Q: The target is a PAS domain-containing protein from Rhodospirillales: MSQKAAPSLELDDSRLQRLFAYWLEKRGDRPFPAKAAIDPVEFSYILGYVTLVDVEASPRRYRFRLDGSILVALSGADYTGRYLDELPGAEYVAFIKDTYDRVVDSGEPHRYRKNGLFDQQHFSEETIILPLGDNPPAVDMLMVAVIPGDLPHQEEGKVVL

The starting minibinder is: MTEEEKQWLIIKEIIKWVLPLSGTSLDDFSEEQLEAYKELKRDALKMTLKEFKKRLQEIINSN

Computed backbone of the complex, before any changes:
């Protein structure tokens, strides 16, 4: 049985650091955790900042299974049940698809930091994308945690913690 | 926002996670399940998140 090298991510936000450590713990010897290993009580410190994304195969599509309530408040929309390829903002959607594809193809977590526009709203974020799956090497779900930057650009009166 | 309001937001988020991942919505609850759910919510701030989740799962499984 070959030893899998532990992934490493340079994360600025302490809640993301905690969530990544949690993911590593639940992964154990597997390439990534099974979906049932993830328990929301165990990461309540970041819970409203997390989105779950189902990964469909053949063709590959991404469907939002659960959109965290703080992220819904920030965006003004709950995308639960929607497909990524059906959302407005083609450039941002393409960027997101690329980051999801990277994780699904590699089975490895990915981190990025971005300032941008989504649906005509300015935002900044630090994001991790963590693969989950019951039948490795197939990734069948993504746990995506998004931490917004400092709130100096609260243009629409939408407020999160 | 008060500490109770913050805690209640976390509880609502736990509910949001537990129901869909169990394949359940509140629309699927029997009258007995709805009553138990209302009682659980009434007491939610008096228990740990772990206990709240456990009791919610027991209500779901009582179908």
């Amino acid at each position: 049985m070959s030893q899998k090298a532990a992934p490493s991510l340079e994360l600025d936000d302490s809640r993301l650091q905690r969530l990544f450590a949690y993911w590593l713990e639940k992964r154990g010897d597997r390439p990534f955790p099974a979906k049932a290993a993830i328990d929301p009580v165990e990461f309540s410190y970041i819970l409203g900042y997390v989105t779950l994304v189902d990964v469909e195969a053949s063709p590959r599509r991404y469907r939002f299974r659960l959109d965290g309530s703080i992220l819904v408040a920030l965006s003004g929309a709950d995308y639960t049940g929607r497909y990524l390829d059906e959302l407005p903002g083609a450039e941002y959607v393409a960027f997101i698809k690329d980051t999801y594809d990277r994780v699904v193809d590699s089975g490895e977590p990915h981190r990025y930091r971005k300032n941008g526009l989504f649906d005509q709203q300015h935002f900044s974020e630090e994001t991790i994308i963590l693969p989950l799956g019951d039948n490795p090497p197939a990734v069948d779900m993504l746990m995506v945690a998004v931490i917004p930057g400092d709130l100096p650009h609260q243009e629409e009166g939408k407020v999160v913690l | 926002m008060t500490e109770e309001e913050k805690q209640w937001l976390i509880i609502k988020e736990i509910i949001k996670w537990v129901l869909p991942l169990s394949g359940t919505s509140l629309d699927d609850f029997s009258e007995e399940q709805l009553e138990a759910y209302k009682e659980l919510k009434r007491d939610a701030l008096k228990m740990t998140l772990k206990e709240f989740k456990k009791r919610l799962q027991e209500i779901i499984n009582s179908n």

All structures and binding changes here are computed, not measured.

Binder F52, in helix 3, makes no consistent target contact. Does F52->V help or hurt?

A: It helps predicted binding and enters the working design. Valine makes no consistent contact either, so the contacts don't explain the gain.

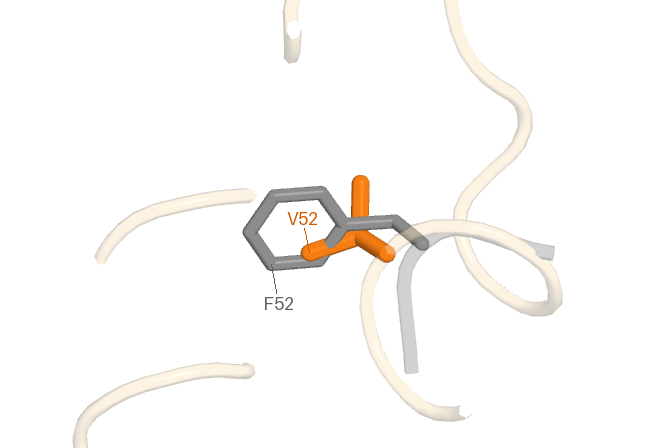
F52->V, with the old side chain gray and the new orange; target residues, blue in close-ups, are too distant to appear. Here and below, any dashes link polar atoms that lie close in one sampled model; the discussion ignores those that don't recur across predictions.

Q: In helix 1, W17 sits against target P40, F43, L47, V50, L52 and L66, while P20 grazes target R65 and L66. How does W17->L/P20->E stack up against the working design?

A: Far behind on predicted binding, with no reliable bound arrangement. Leucine probably cannot fill tryptophan's hydrophobic pocket, though glutamate may contribute.

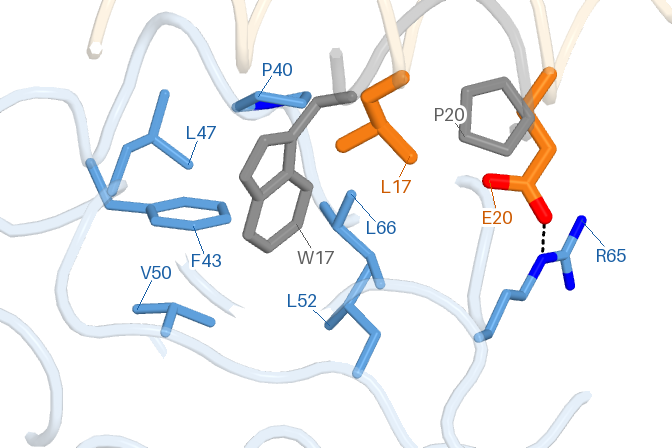
W17->L/P20->E with target P40, F43, L47, R65 and L66.

Q: In helix 1, K16 hydrogen-bonds to the target's S69 and D67 backbone and salt-bridges with D78. Binder L21 brushes target L52 and R65. Should I prioritize K16->R/L21->Y?

A: No, predicted binding falls. Tyrosine adds hydrogen bonds to target K35, A36 and R65, but arginine, while retaining D67 and D78, loses the S69 bond. Binder E13 also stops packing against S69, so disruption there may outweigh the additions.

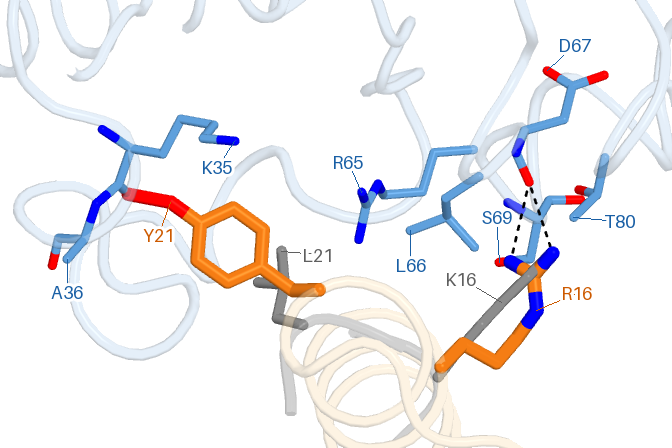
K16->R/L21->Y with target K35, A36, R65, D67 and S69.

Q: Binder P20 only skims target R65 and L66. Does P20->L help or hurt?

A: It helps predicted binding and is kept. Leucine rests against target L66, and probably suits both that nonpolar surface and the helix better than proline. The gain comes despite binder K16 losing its salt bridge.

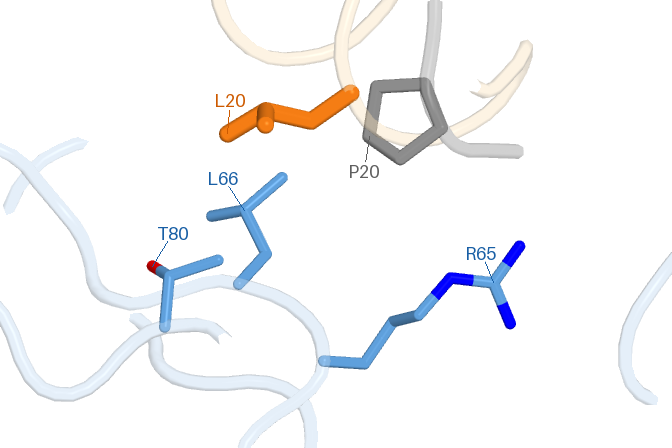
P20->L with target R65, L66 and T80.

Q: In helix 1, I10 grazes target S44, while E13 contacts target L47 and G48 and hydrogen-bonds to S69. How does I10->T/E13->T compare?

A: It comes out ahead in the prediction, and both mutations are kept. T10 meets target L47, while T13 retains L47, G48 and the S69 backbone bond. Binder M1 and K6 now reach target I70, and M1 also reaches L74. Smaller side chains may let the helix settle closer, though neither mutation is isolated.

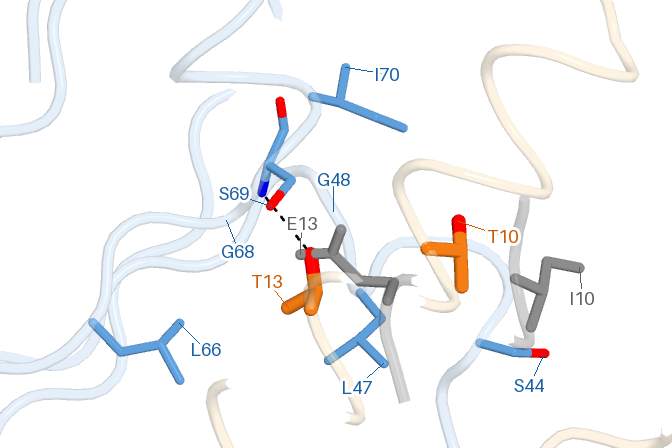
I10->T/E13->T with target S44, L47, G48 and S69.

Q: Binder T13 holds those contacts, and neighboring K12 brushes target S69. Should I prioritize K12->Y/T13->L?

A: No, predicted binding drops sharply. Tyrosine finds no lasting partner, leucine keeps only target L47, and binder M1 and K6 lose their contacts. Leucine's side chain cannot hydrogen-bond, which may explain part of the loss.

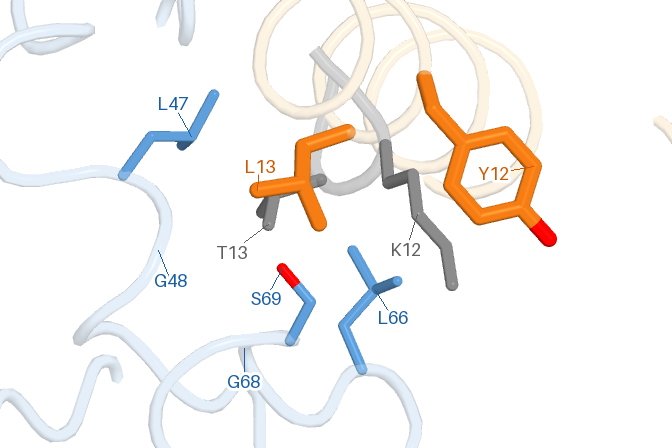
K12->Y/T13->L with target L47, G48 and S69.

Q: Binder T13 bonds to target S69, and binder L20 lies against target R65 and L66. Does T13->Y/L20->D help or hurt?

A: It hurts predicted binding badly. Tyrosine bonds to the target's V50 backbone and aspartate salt-bridges with R65, but aspartate leaves L66, and binder K16 loses its bonds to target D67 and S69. Added bulk may shift the helix, and lost nonpolar contact may also matter.

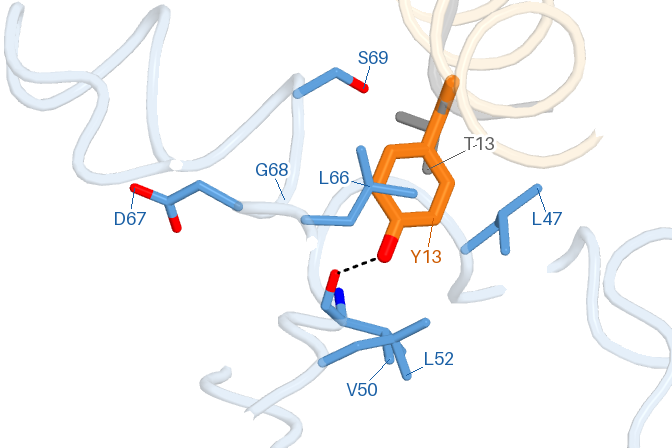
T13->Y with target L47, V50, L66, G68 and S69.

Q: In helix 1, L9 leans on target S69 and I70, while S22 has no regular partner. Where does L9->Q/S22->N stand?

A: Far behind the working design in the prediction. Neither new residue holds a target contact, and binder M1 and K6 disengage. Losing leucine's hydrophobic contact seems the likelier cause.

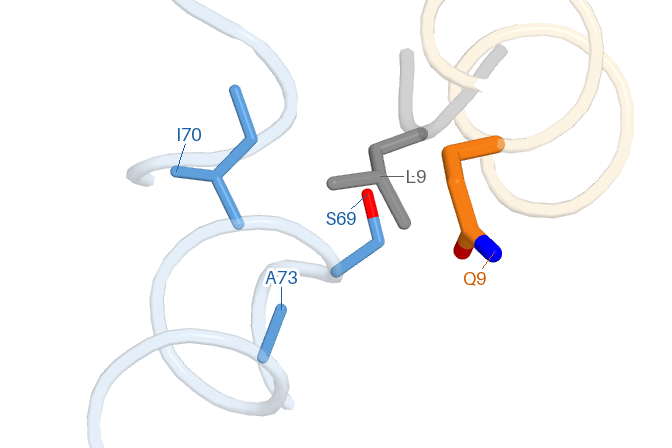
L9->Q with target S69, I70 and A73.

Q: In helix 3, K50 grazes target V41, while K53 rests on V41 and salt-bridges with target D39. Should I prioritize K50->R/K53->F?

A: Yes, predicted binding rises, and both join the working design. Arginine takes over the D39 salt bridge and contacts V41, while phenylalanine covers target P40 and V41. The pair plausibly adds hydrophobic coverage without giving up the charge pairing.

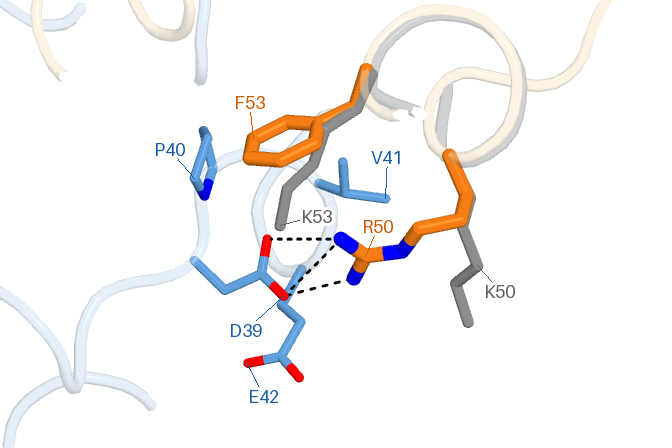
K50->R/K53->F with target D39, P40 and V41.

Q: With binder R50 and F53 now covering target D39, P40 and V41, does R50->E/F53->L help or hurt?

A: It hurts predicted binding. The salt bridge disappears, leucine reaches only V41, and binder L49 loses its V41 contact. Repulsion between glutamate and D39, reduced coverage, or both could be responsible.

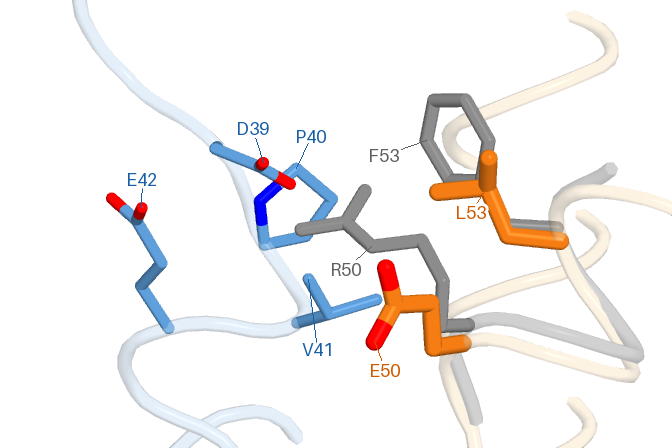
R50->E/F53->L with target D39, P40 and V41.

Q: In helix 1, K6 touches target I70, and I14 touches target P40, V41 and L47. How does K6->L/I14->M stack up?

A: Roughly level on predicted binding, so it isn't adopted. Both replacements keep the same partners, suggesting they offer comparable nonpolar surfaces.

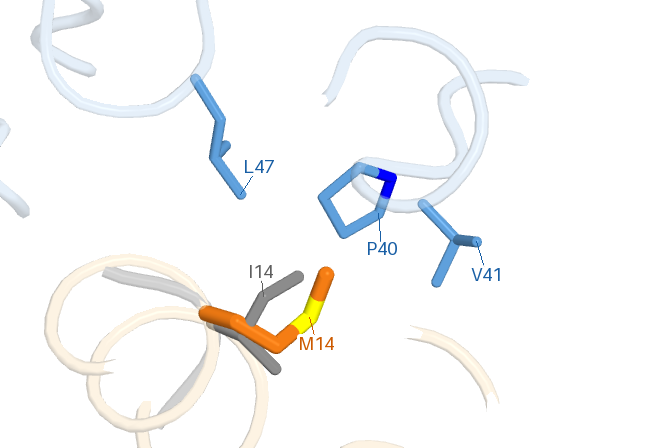
I14->M with target P40, V41 and L47.

Q: Binder L20 rests against target R65 and L66. Is L20->R worth prioritizing?

A: Not particularly: predicted binding is about the same, so leucine stays. Arginine keeps both partners, hydrogen-bonds with R65 and reaches target T80, while binder K16 loses target L66 and S69. Arginine's long carbon chain may stand in for leucine, with gains and losses cancelling.

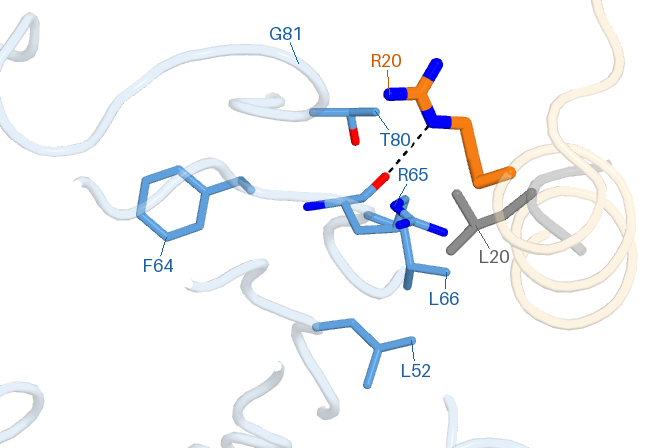
L20->R with target R65, L66 and T80.

Q: Binder K12 only brushes target S69. Does K12->H help or hurt?

A: Neither, in the prediction, so lysine stays. Histidine sits against S69 and hydrogen-bonds to it, but such a bond may merely replace one with water.

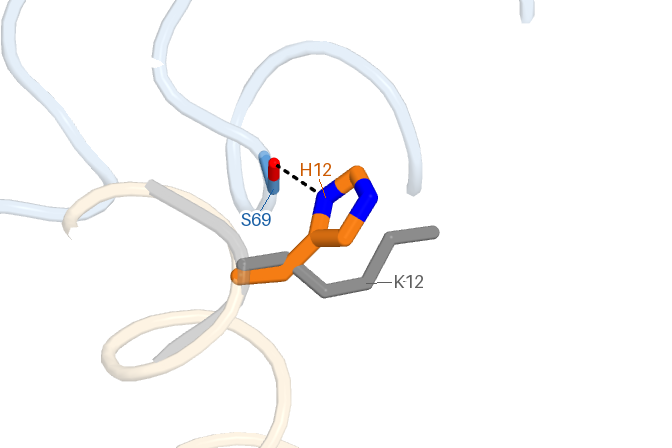
K12->H with target S69.

Q: Binder L9 contacts target S69 and I70, and L49 in helix 3 contacts target V41 and S44. How does L9->K/L49->K compare?

A: Far behind on predicted binding. K49 keeps its partners, but K9 loses I70 and scarcely reaches S69, while binder M1, T10 and T13 also shed contacts. As with glutamine, a polar residue at position 9 seems to loosen helix 1, although neither trial changes it alone.

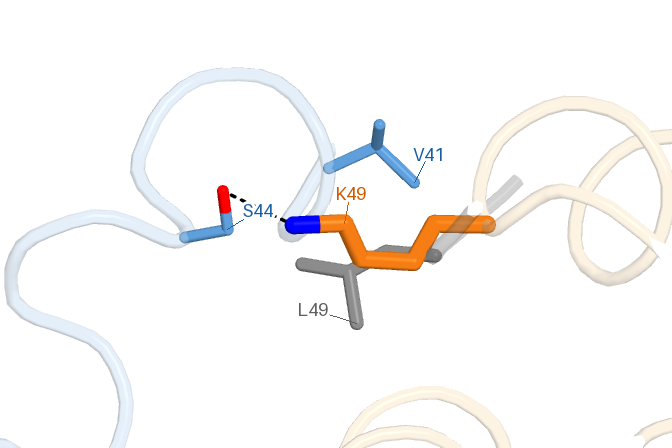
L49->K with target V41 and S44.

Q: Binder K16 touches target L66, hydrogen-bonds to D67 and S69, and again salt-bridges with D78. Should I prioritize K16->M?

A: No, predicted binding falls steeply. Methionine keeps the L66 contact but none of the polar ones. Since its size is similar, this single mutation points to lysine's charged tip as the important feature.

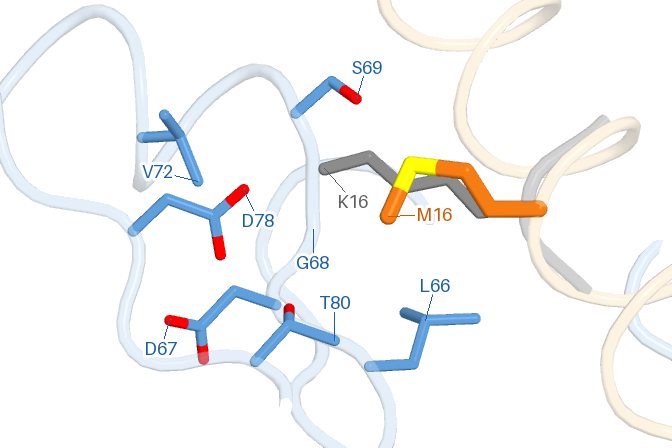
K16->M with target L66, D67, S69 and D78.

Q: Binder K12 still just skims target S69. Does K12->L help or hurt?

A: Neither: predicted binding hardly moves, and lysine stays. Leucine also just skims S69, which suggests a tolerant position at the interface's edge.

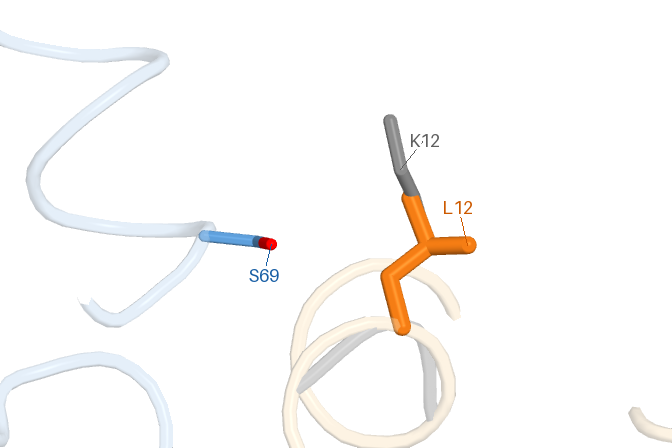
K12->L with target S69.

Q: Which design comes out best overall?

A: The one carrying I10->T/E13->T/P20->L/K50->R/F52->V/K53->F, predicted to bind far better than the starting design, with a confidently modelled interface: MTEEEKQWLTIKTIIKWVLLLSGTSLDDFSEEQLEAYKELKRDALKMTLREVFKRLQEIINSN

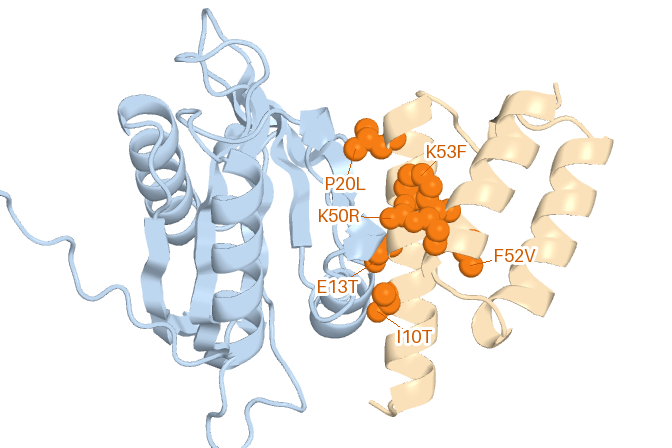
The final complex, with the target pale blue, the binder pale orange and the mutated side chains as orange spheres.

Q: What does this target want from a binder?

A: The predictions favor a helix 1 built around a large aromatic, W17, in the target's hydrophobic pocket, and a positive K16 reaching target D67, S69 and D78. Around these, they favor nonpolar L9 against target I70, a nonpolar residue at binder position 14, and the small threonine pair at 10 and 13 beside target L47. Binder position 20 suits a side chain that can lie against target L66, either leucine or arginine.

On helix 3, they favor positive R50 with aromatic F53 over target D39, P40 and V41, alongside binder L49. Valine is preferred to phenylalanine at 52, for reasons the contacts don't reveal.

They argue against removing K16's charge and, less certainly because the mutations come in pairs, against shrinking W17 or giving the binder polar residues at 9, bulky ones at 13, or acidic ones at 20 or 50. New hydrogen bonds and salt bridges offer little predicted benefit when they come at the cost of established contacts.